Researcher: The surface our minibinder covers is a helix, a neighbouring strand and nearby loops of bacterial hypoxanthine phosphoribosyltransferase.

The target sequence is: MPELIPVLNKNDINNMVSRVAREISSDYQDHELILIGILKGAFVFLSDLMRHLSIPVKLDFIRVCSYGSGVSSSGNIRLVKEIEMDVNNKDVLLVEDIVDTGLTLSYLIDYLRTFNPKTVKICALIDKHERRNENIKIDYACHKTTEGFLVGYGLDYNENYRNLAGIYHLKL

The 75-residue starting binder is: NLEEESKRNAKILKEVLKAFRSGKLSDEEYRDFFQEFLPIYMKYIRGGAENFTEEMKADIEELLELIRARKRRKQ

Structure prediction before any mutation:
Amino acid sequence: MPELIPVLNKNDINNMVSRVAREISSDYQDHELILIGILKGAFVFLSDLMRHLSIPVKLDFIRVCSYGSGVSSSGNIRLVKEIEMDVNNKDVLLVEDIVDTGLTLSYLIDYLRTFNPKTVKICALIDKHERRNENIKIDYACHKTTEGFLVGYGLDYNENYRNLAGIYHLKL
Amino acid sequence: NLEEESKRNAKILKEVLKAFRSGKLSDEEYRDFFQEFLPIYMKYIRGGAENFTEEMKADIEELLELIRARKRRKQ
Repeated sequence: MPELIPVLNKNDINNMVSRVAREISSDYQDHELILIGILKGAFVFLSDLMRHLSIPVKLDFIRVCSYGSGVSSSGNIRLVKEIEMDVNNKDVLLVEDIVDTGLTLSYLIDYLRTFNPKTVKICALIDKHERRNENIKIDYACHKTTEGFLVGYGLDYNENYRNLAGIYHLKL
Repeated sequence: NLEEESKRNAKILKEVLKAFRSGKLSDEEYRDFFQEFLPIYMKYIRGGAENFTEEMKADIEELLELIRARKRRKQ
């Protein structure tokens, strides 16, 4: 039987999203910022984040999927939805729900460089570096953790739990 | 095998390049051709370059210019 162990409640999440939004708003003051959400898991976080930002932003999405078991290599990542906006000479902030190995982000950074953005930075709801094997910098992180399967607030296990208001460790 | 994969990729690049050079792709046609190009391009930039001929590299560079130009026009 799966067990859900609370990690962050609704208020914790609101406070940390508000904090990160203030940092981003300050850093990008007077910039043309494009937020790119990485579907599907990041959409809840992105929705709240952008509504907390005090600067104008534009929005796009990318969707990837992976094939195979466990940690995938770059060869197992497939781009399902490409960016639609022109990011040439624009500041881009990739918004991800959870980063563990960094393989997806490494792939997407390379993909985005195709379009000559001015900068590409990373905002993660969860920085989970226990399995990190890519040399990437997470520029903004709401919460850092080292272990466990996390669900809720858009995070899923087999498409379940996305609608939970908080974030939980899922114990199988 | 690498030789057969390289020949397939070279042919795909030529087909996609011909289509993009037309300048008349619908959004649906563009998406279909871009999806054929993307896996080849990602292999190229992520360390597979030794399996690409100079002609393939040149085709990729021209495709990138055409793709970037289309993005600018559609905004």

Modeller: Every structure and outcome here is a computed prediction, untested by experiment. The binder's second helix lies against the target's Leu79, on the strand, and Tyr107, Asp110, Tyr111 and Thr114, on the helix. Its third helix reaches target Phe115 and the loop around Ile83.

Researcher: With that as the parent sequence, what does Ile45→Lys do in the binder's second helix?

Modeller: The mutant ranks about the same. Isoleucine rests against target Asp110, whereas lysine finds no steady partner despite its complementary charge. Nearby contacts shift, and binder Tyr41 loses its hydrogen bond to target Thr114. The edit is not kept.

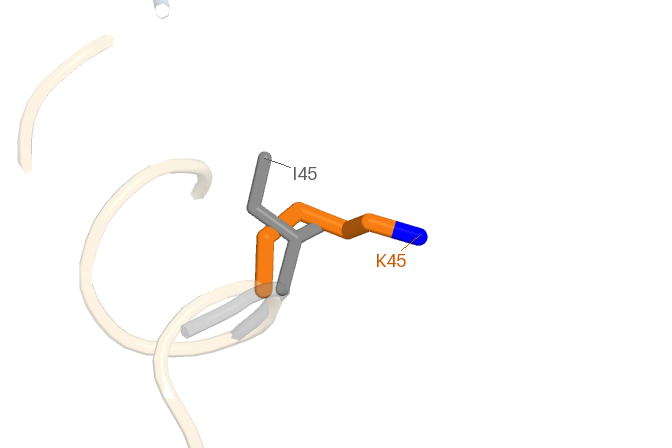
Ile45→Lys, with the old binder laid onto the new pose, the old side chain gray and the new orange; target residues, blue in close-ups, are too distant to be drawn. Throughout, dashed lines are the polar contacts of just the one model drawn; some don't hold up in repeat predictions, and the text doesn't count them.

Researcher: And next door, Arg46→Ile?

Modeller: It ranks far lower. Arginine forms a salt bridge with target Asp110, hydrogen-bonds to the backbone of Ser106 and leans on Tyr107. A short hydrocarbon cannot supply those polar interactions, which may be why the mutant has no reliable placement on the target.

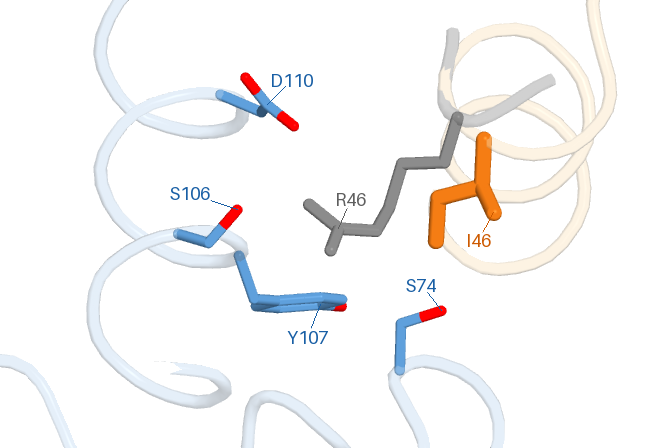
Arg46→Ile laid onto the parent's pose, with target Ser74, Ser106, Tyr107 and Asp110.

Researcher: What about Phe34→Ile/Arg72→Met, in the second and third helices?

Modeller: Predicted binding is much weaker, and the binder's position becomes uncertain. In the parent sequence, Phe34 lies against target Glu82 and Tyr111, while Arg72 only grazes Asp86. Losing the ring is a plausible cause, but the edits are not separated.

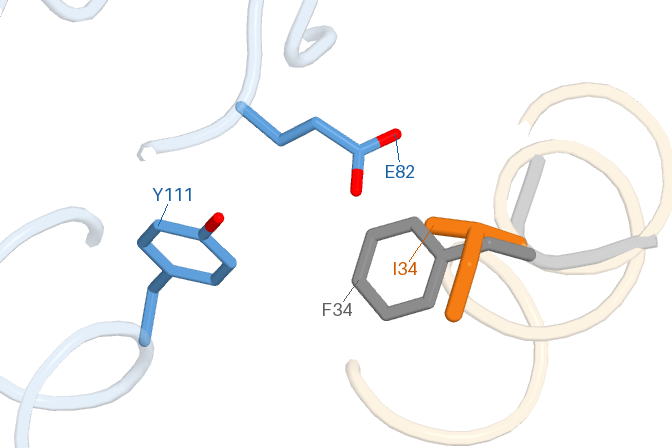
Phe34→Ile laid onto the parent's pose, with target Glu82 and Tyr111.

Researcher: How does Lys71→Arg/Arg72→Ser fare in the third helix?

Modeller: This mutant ranks far lower. Binder Lys71 hydrogen-bonds to the backbone of target Ile83 and rests on Phe115. Arginine keeps the charge but has a broader tip, and serine removes the charge beside it. With no dependable pose, neither edit can be singled out.

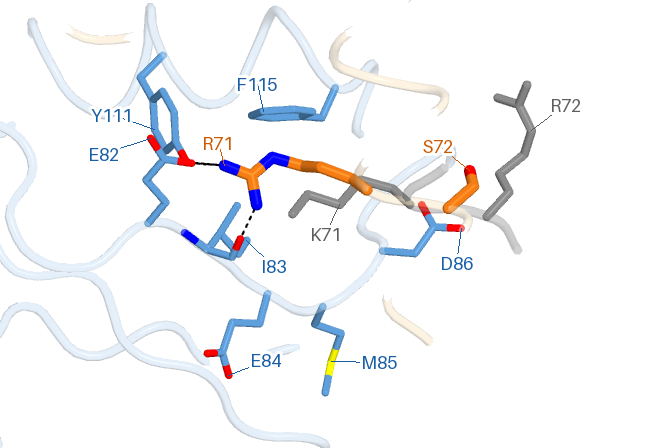
Lys71→Arg/Arg72→Ser, with target Glu82 through Asp86, Tyr111 and Phe115.

Researcher: What happens with Arg46→Glu?

Modeller: It is predicted to bind more weakly, with no well-defined pose. A negative side chain replaces the positive partner of target Asp110, so the salt bridge presumably disappears. The contacts don't explain why this costs less than isoleucine.

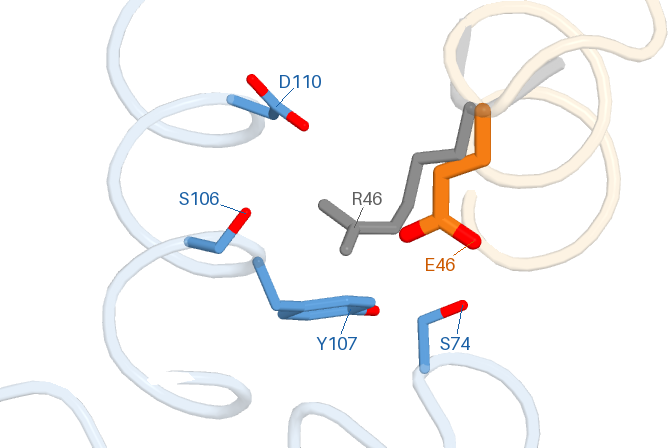
Arg46→Glu laid onto the parent's pose, with target Ser74, Ser106, Tyr107 and Asp110.

Researcher: And Phe34→Lys/Arg68→Ser?

Modeller: The pair ranks far lower and cannot be placed reliably. A flexible, charged chain replaces the ring beside target Tyr111. In the third helix, serine is probably too short to keep Arg68's hydrogen bond to the backbone of target Thr114. Either loss could matter.

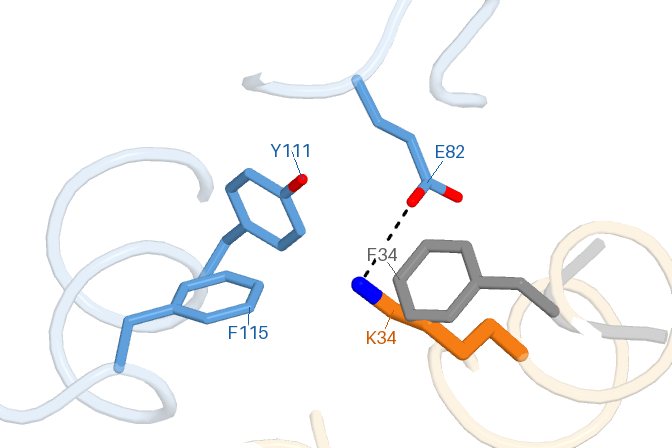
Phe34→Lys, with target Glu82, Tyr111 and Phe115.

Researcher: What does Arg46→His give?

Modeller: A far lower rank, and no trustworthy arrangement on the target. Histidine can form hydrogen bonds, but it is shorter than arginine and mostly uncharged at neutral pH, so it probably cannot span target Ser106 and Asp110 in the same way.

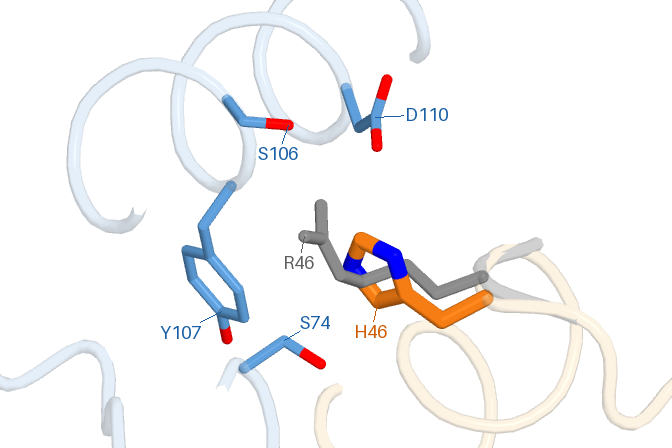
Arg46→His laid onto the parent's pose, with target Ser74, Ser106, Tyr107 and Asp110.

Researcher: One turn back along that helix, how about Met42→Leu?

Modeller: That mutant ranks lower. Methionine lies against target Tyr107 and Tyr111. Leucine is also hydrophobic, but its shorter, branched chain may adapt less well to those rings. The pose is too uncertain to confirm this.

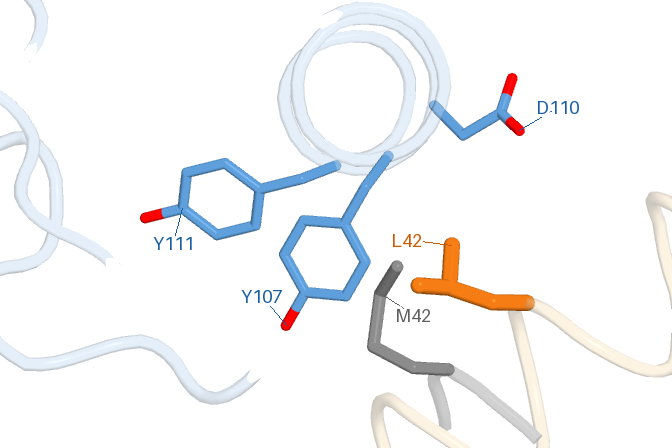
Met42→Leu, with target Tyr107, Asp110 and Tyr111.

Researcher: And another turn back, Leu38→Phe?

Modeller: It is predicted to bind more tightly. Both side chains touch target Leu79 and Tyr111, but the larger ring may fill the space between strand and helix more fully. Binder Phe34 also gains contact with Leu79, and binder Tyr30 hydrogen-bonds to target Glu82. This mutant becomes the parent sequence.

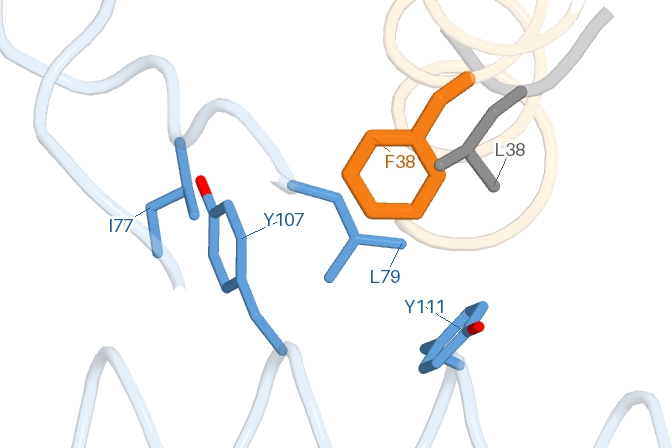
Leu38→Phe, with target Ile77, Leu79, Tyr107 and Tyr111.

Researcher: What does Lys71→Arg do by itself on that background?

Modeller: It ranks lower. Here lysine makes a salt bridge with target Glu82 as well as its hydrogen bond to the Ile83 backbone. Arginine stays against Phe115 but trades those interactions for a hydrogen bond to the Met85 backbone. Lysine's compact tip seems to suit this loop better.

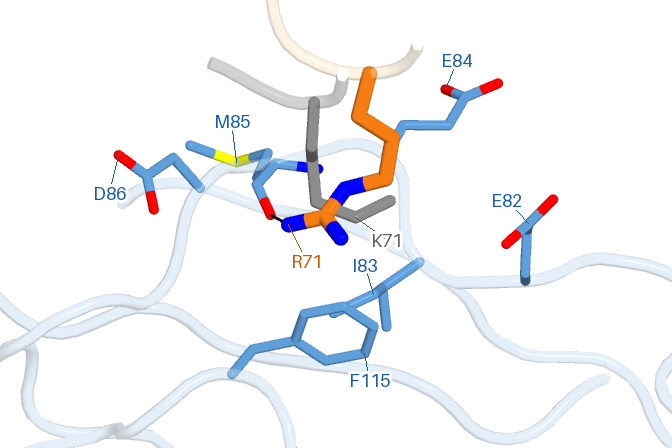
Lys71→Arg, with target Glu82 through Asp86 and Phe115.

Researcher: How about Gln35→Asn/Phe38→Leu, both in the second helix?

Modeller: The rank is essentially unchanged. Asparagine keeps glutamine's hydrogen bond to the backbone of target Leu79, nestles against Arg78 and Leu79, and bonds to Tyr67 through its own backbone. Leucine touches target Leu79 and Tyr107, giving up Tyr111. Elsewhere, binder Asp32 gains a salt bridge with Arg78, while binder Tyr30 and Phe34 leave target Glu82. Gains and losses may cancel, and the parent sequence stays.

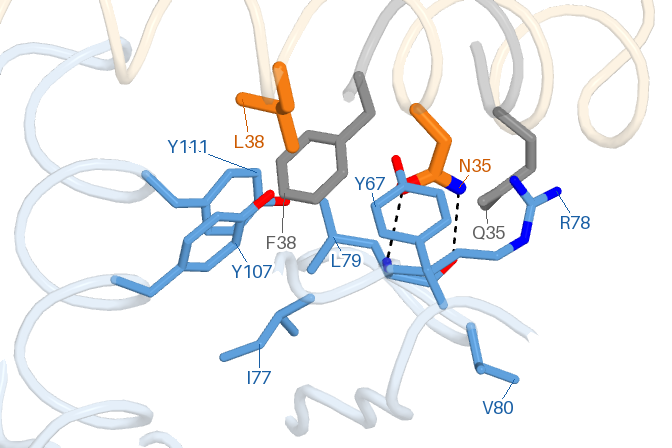
Gln35→Asn/Phe38→Leu, with target Tyr67, Arg78, Leu79, Tyr107 and Tyr111.

Researcher: And Arg46→Tyr?

Modeller: Binding is predicted to be much weaker, with no convincing pose. Tyrosine offers a ring and a hydroxyl but no positive charge for target Asp110. Isoleucine, glutamate and histidine point the same way: this site seems to need arginine's charge, its reach, or both.

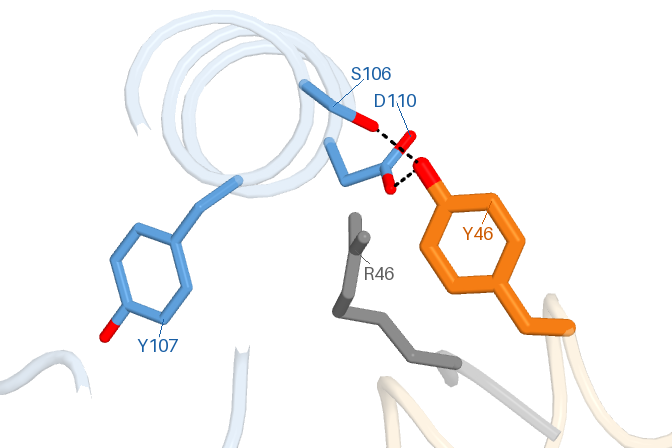
Arg46→Tyr, with target Ser106, Tyr107 and Asp110.

Researcher: What comes of Phe38→Tyr?

Modeller: The mutant ranks lower. The ring still meets target Leu79 and Tyr111 and now Tyr107 too, so the contacts don't explain the drop. One possibility is that the hydroxyl sheds water without finding a hydrogen-bond partner.

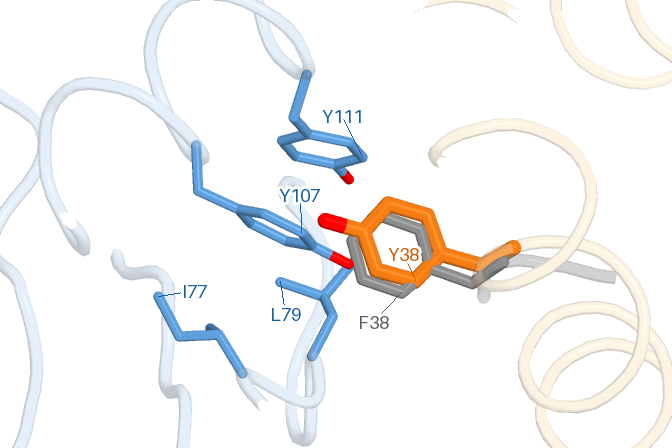
Phe38→Tyr, with target Ile77, Leu79, Tyr107 and Tyr111.

Researcher: What about Gln35→Asn alone?

Modeller: It ranks far higher and becomes the parent sequence. Shorter by a methylene, asparagine keeps the hydrogen bond to the backbone of target Leu79 and adds contact with Arg78 and Leu79, suggesting a closer fit to the strand. Binder Arg31 also gains a hydrogen bond to the backbone of target Val80.

The gain comes despite binder Asp27 approaching the like-charged target Glu82, which loses its hydrogen bond with binder Tyr30 and its contact with Phe34. Binder Phe38 also leaves Leu79. Since the same edit brings no gain alongside Phe38→Leu, the ring at 38 still appears valuable.

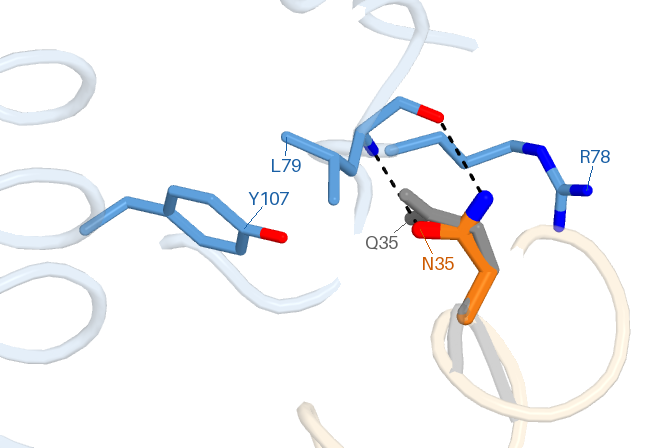
Gln35→Asn, with the old binder laid onto the new pose beside target Arg78, Leu79 and Tyr107.

Researcher: How does Phe34→Leu compare?

Modeller: It is predicted to bind more weakly. Phenylalanine spans target Leu79 and Tyr111, while leucine reaches only Leu79. Binder Arg31 gains a salt bridge with target Glu82 as binder Arg70 loses its own. Hydrophobicity alone seems insufficient at 34, where the ring's reach probably matters.

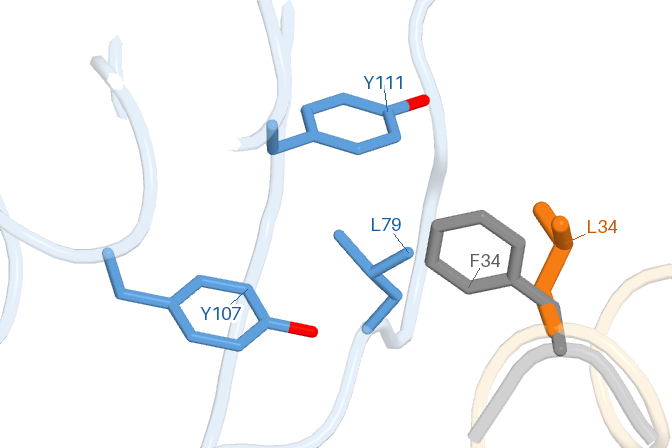
Phe34→Leu, with target Leu79, Tyr107 and Tyr111.

Researcher: And Arg31→Leu/Met42→Arg, in the second helix?

Modeller: This mutant ranks higher, and both edits are kept. Leu31 retains contact with target Leu79 but lets go of Val80. Met42 touches target Ser74 and Tyr107 in the parent sequence; Arg42 keeps Tyr107, hydrogen-bonds to Ser106 and forms a salt bridge with Asp110, while binder Arg46 loses its bond to the Ser106 backbone. More positive charge near Asp110 plausibly helps, but neither edit is tested alone.

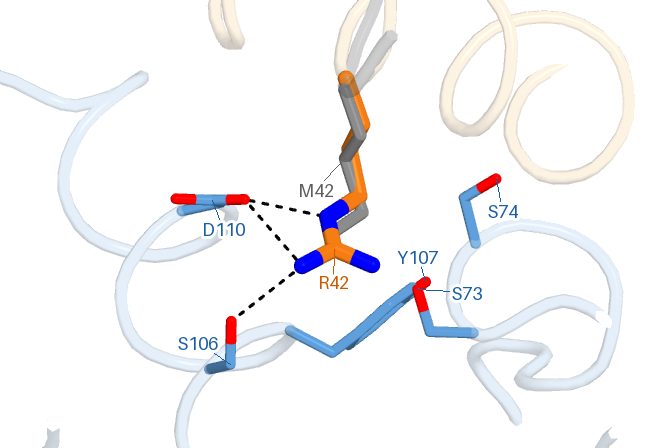
Met42→Arg, with target Ser73, Ser74, Ser106, Tyr107 and Asp110.

Researcher: Which design is best overall?

Modeller: The one carrying Arg31→Leu/Gln35→Asn/Leu38→Phe/Met42→Arg. It ranks far higher than the start, and its interface is predicted with confidence.

Its sequence is: NLEEESKRNAKILKEVLKAFRSGKLSDEEYLDFFNEFFPIYRKYIRGGAENFTEEMKADIEELLELIRARKRRKQ

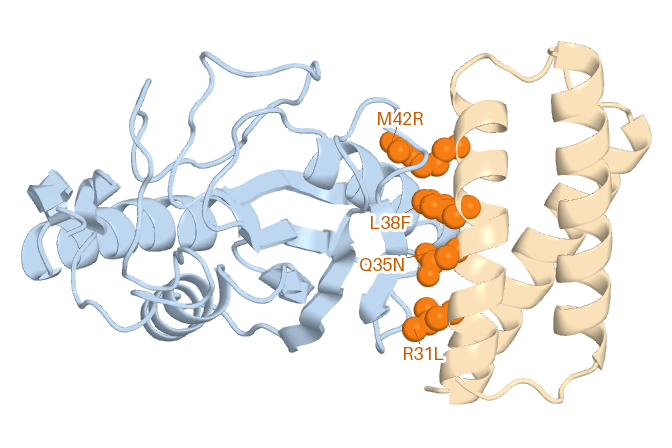
The whole final complex, with the target pale blue, the binder pale orange and side chains that differ from the start as orange spheres.

Researcher: So what does this target want from a binder?

Modeller: The predictions favor phenylalanines at binder positions 34 and 38, together covering target Leu79, Tyr107 and Tyr111, and a short amide, Asn35, bonded to the strand's backbone. They favor a long, positive side chain facing target Asp110 and Ser106: Arg46 above all, with Arg42 supported only in combination with Leu31. In the third helix they prefer Lys71 against target Glu82 and Ile83, while binder Arg68 bonds to the target's Thr114 backbone, though its contribution is never isolated.

They argue against replacing Arg46, shrinking either phenylalanine to leucine or adding a hydroxyl at 38. Even Met42→Leu and Lys71→Arg rank lower, so this surface appears to select for side-chain shape as well as charge and hydrophobicity.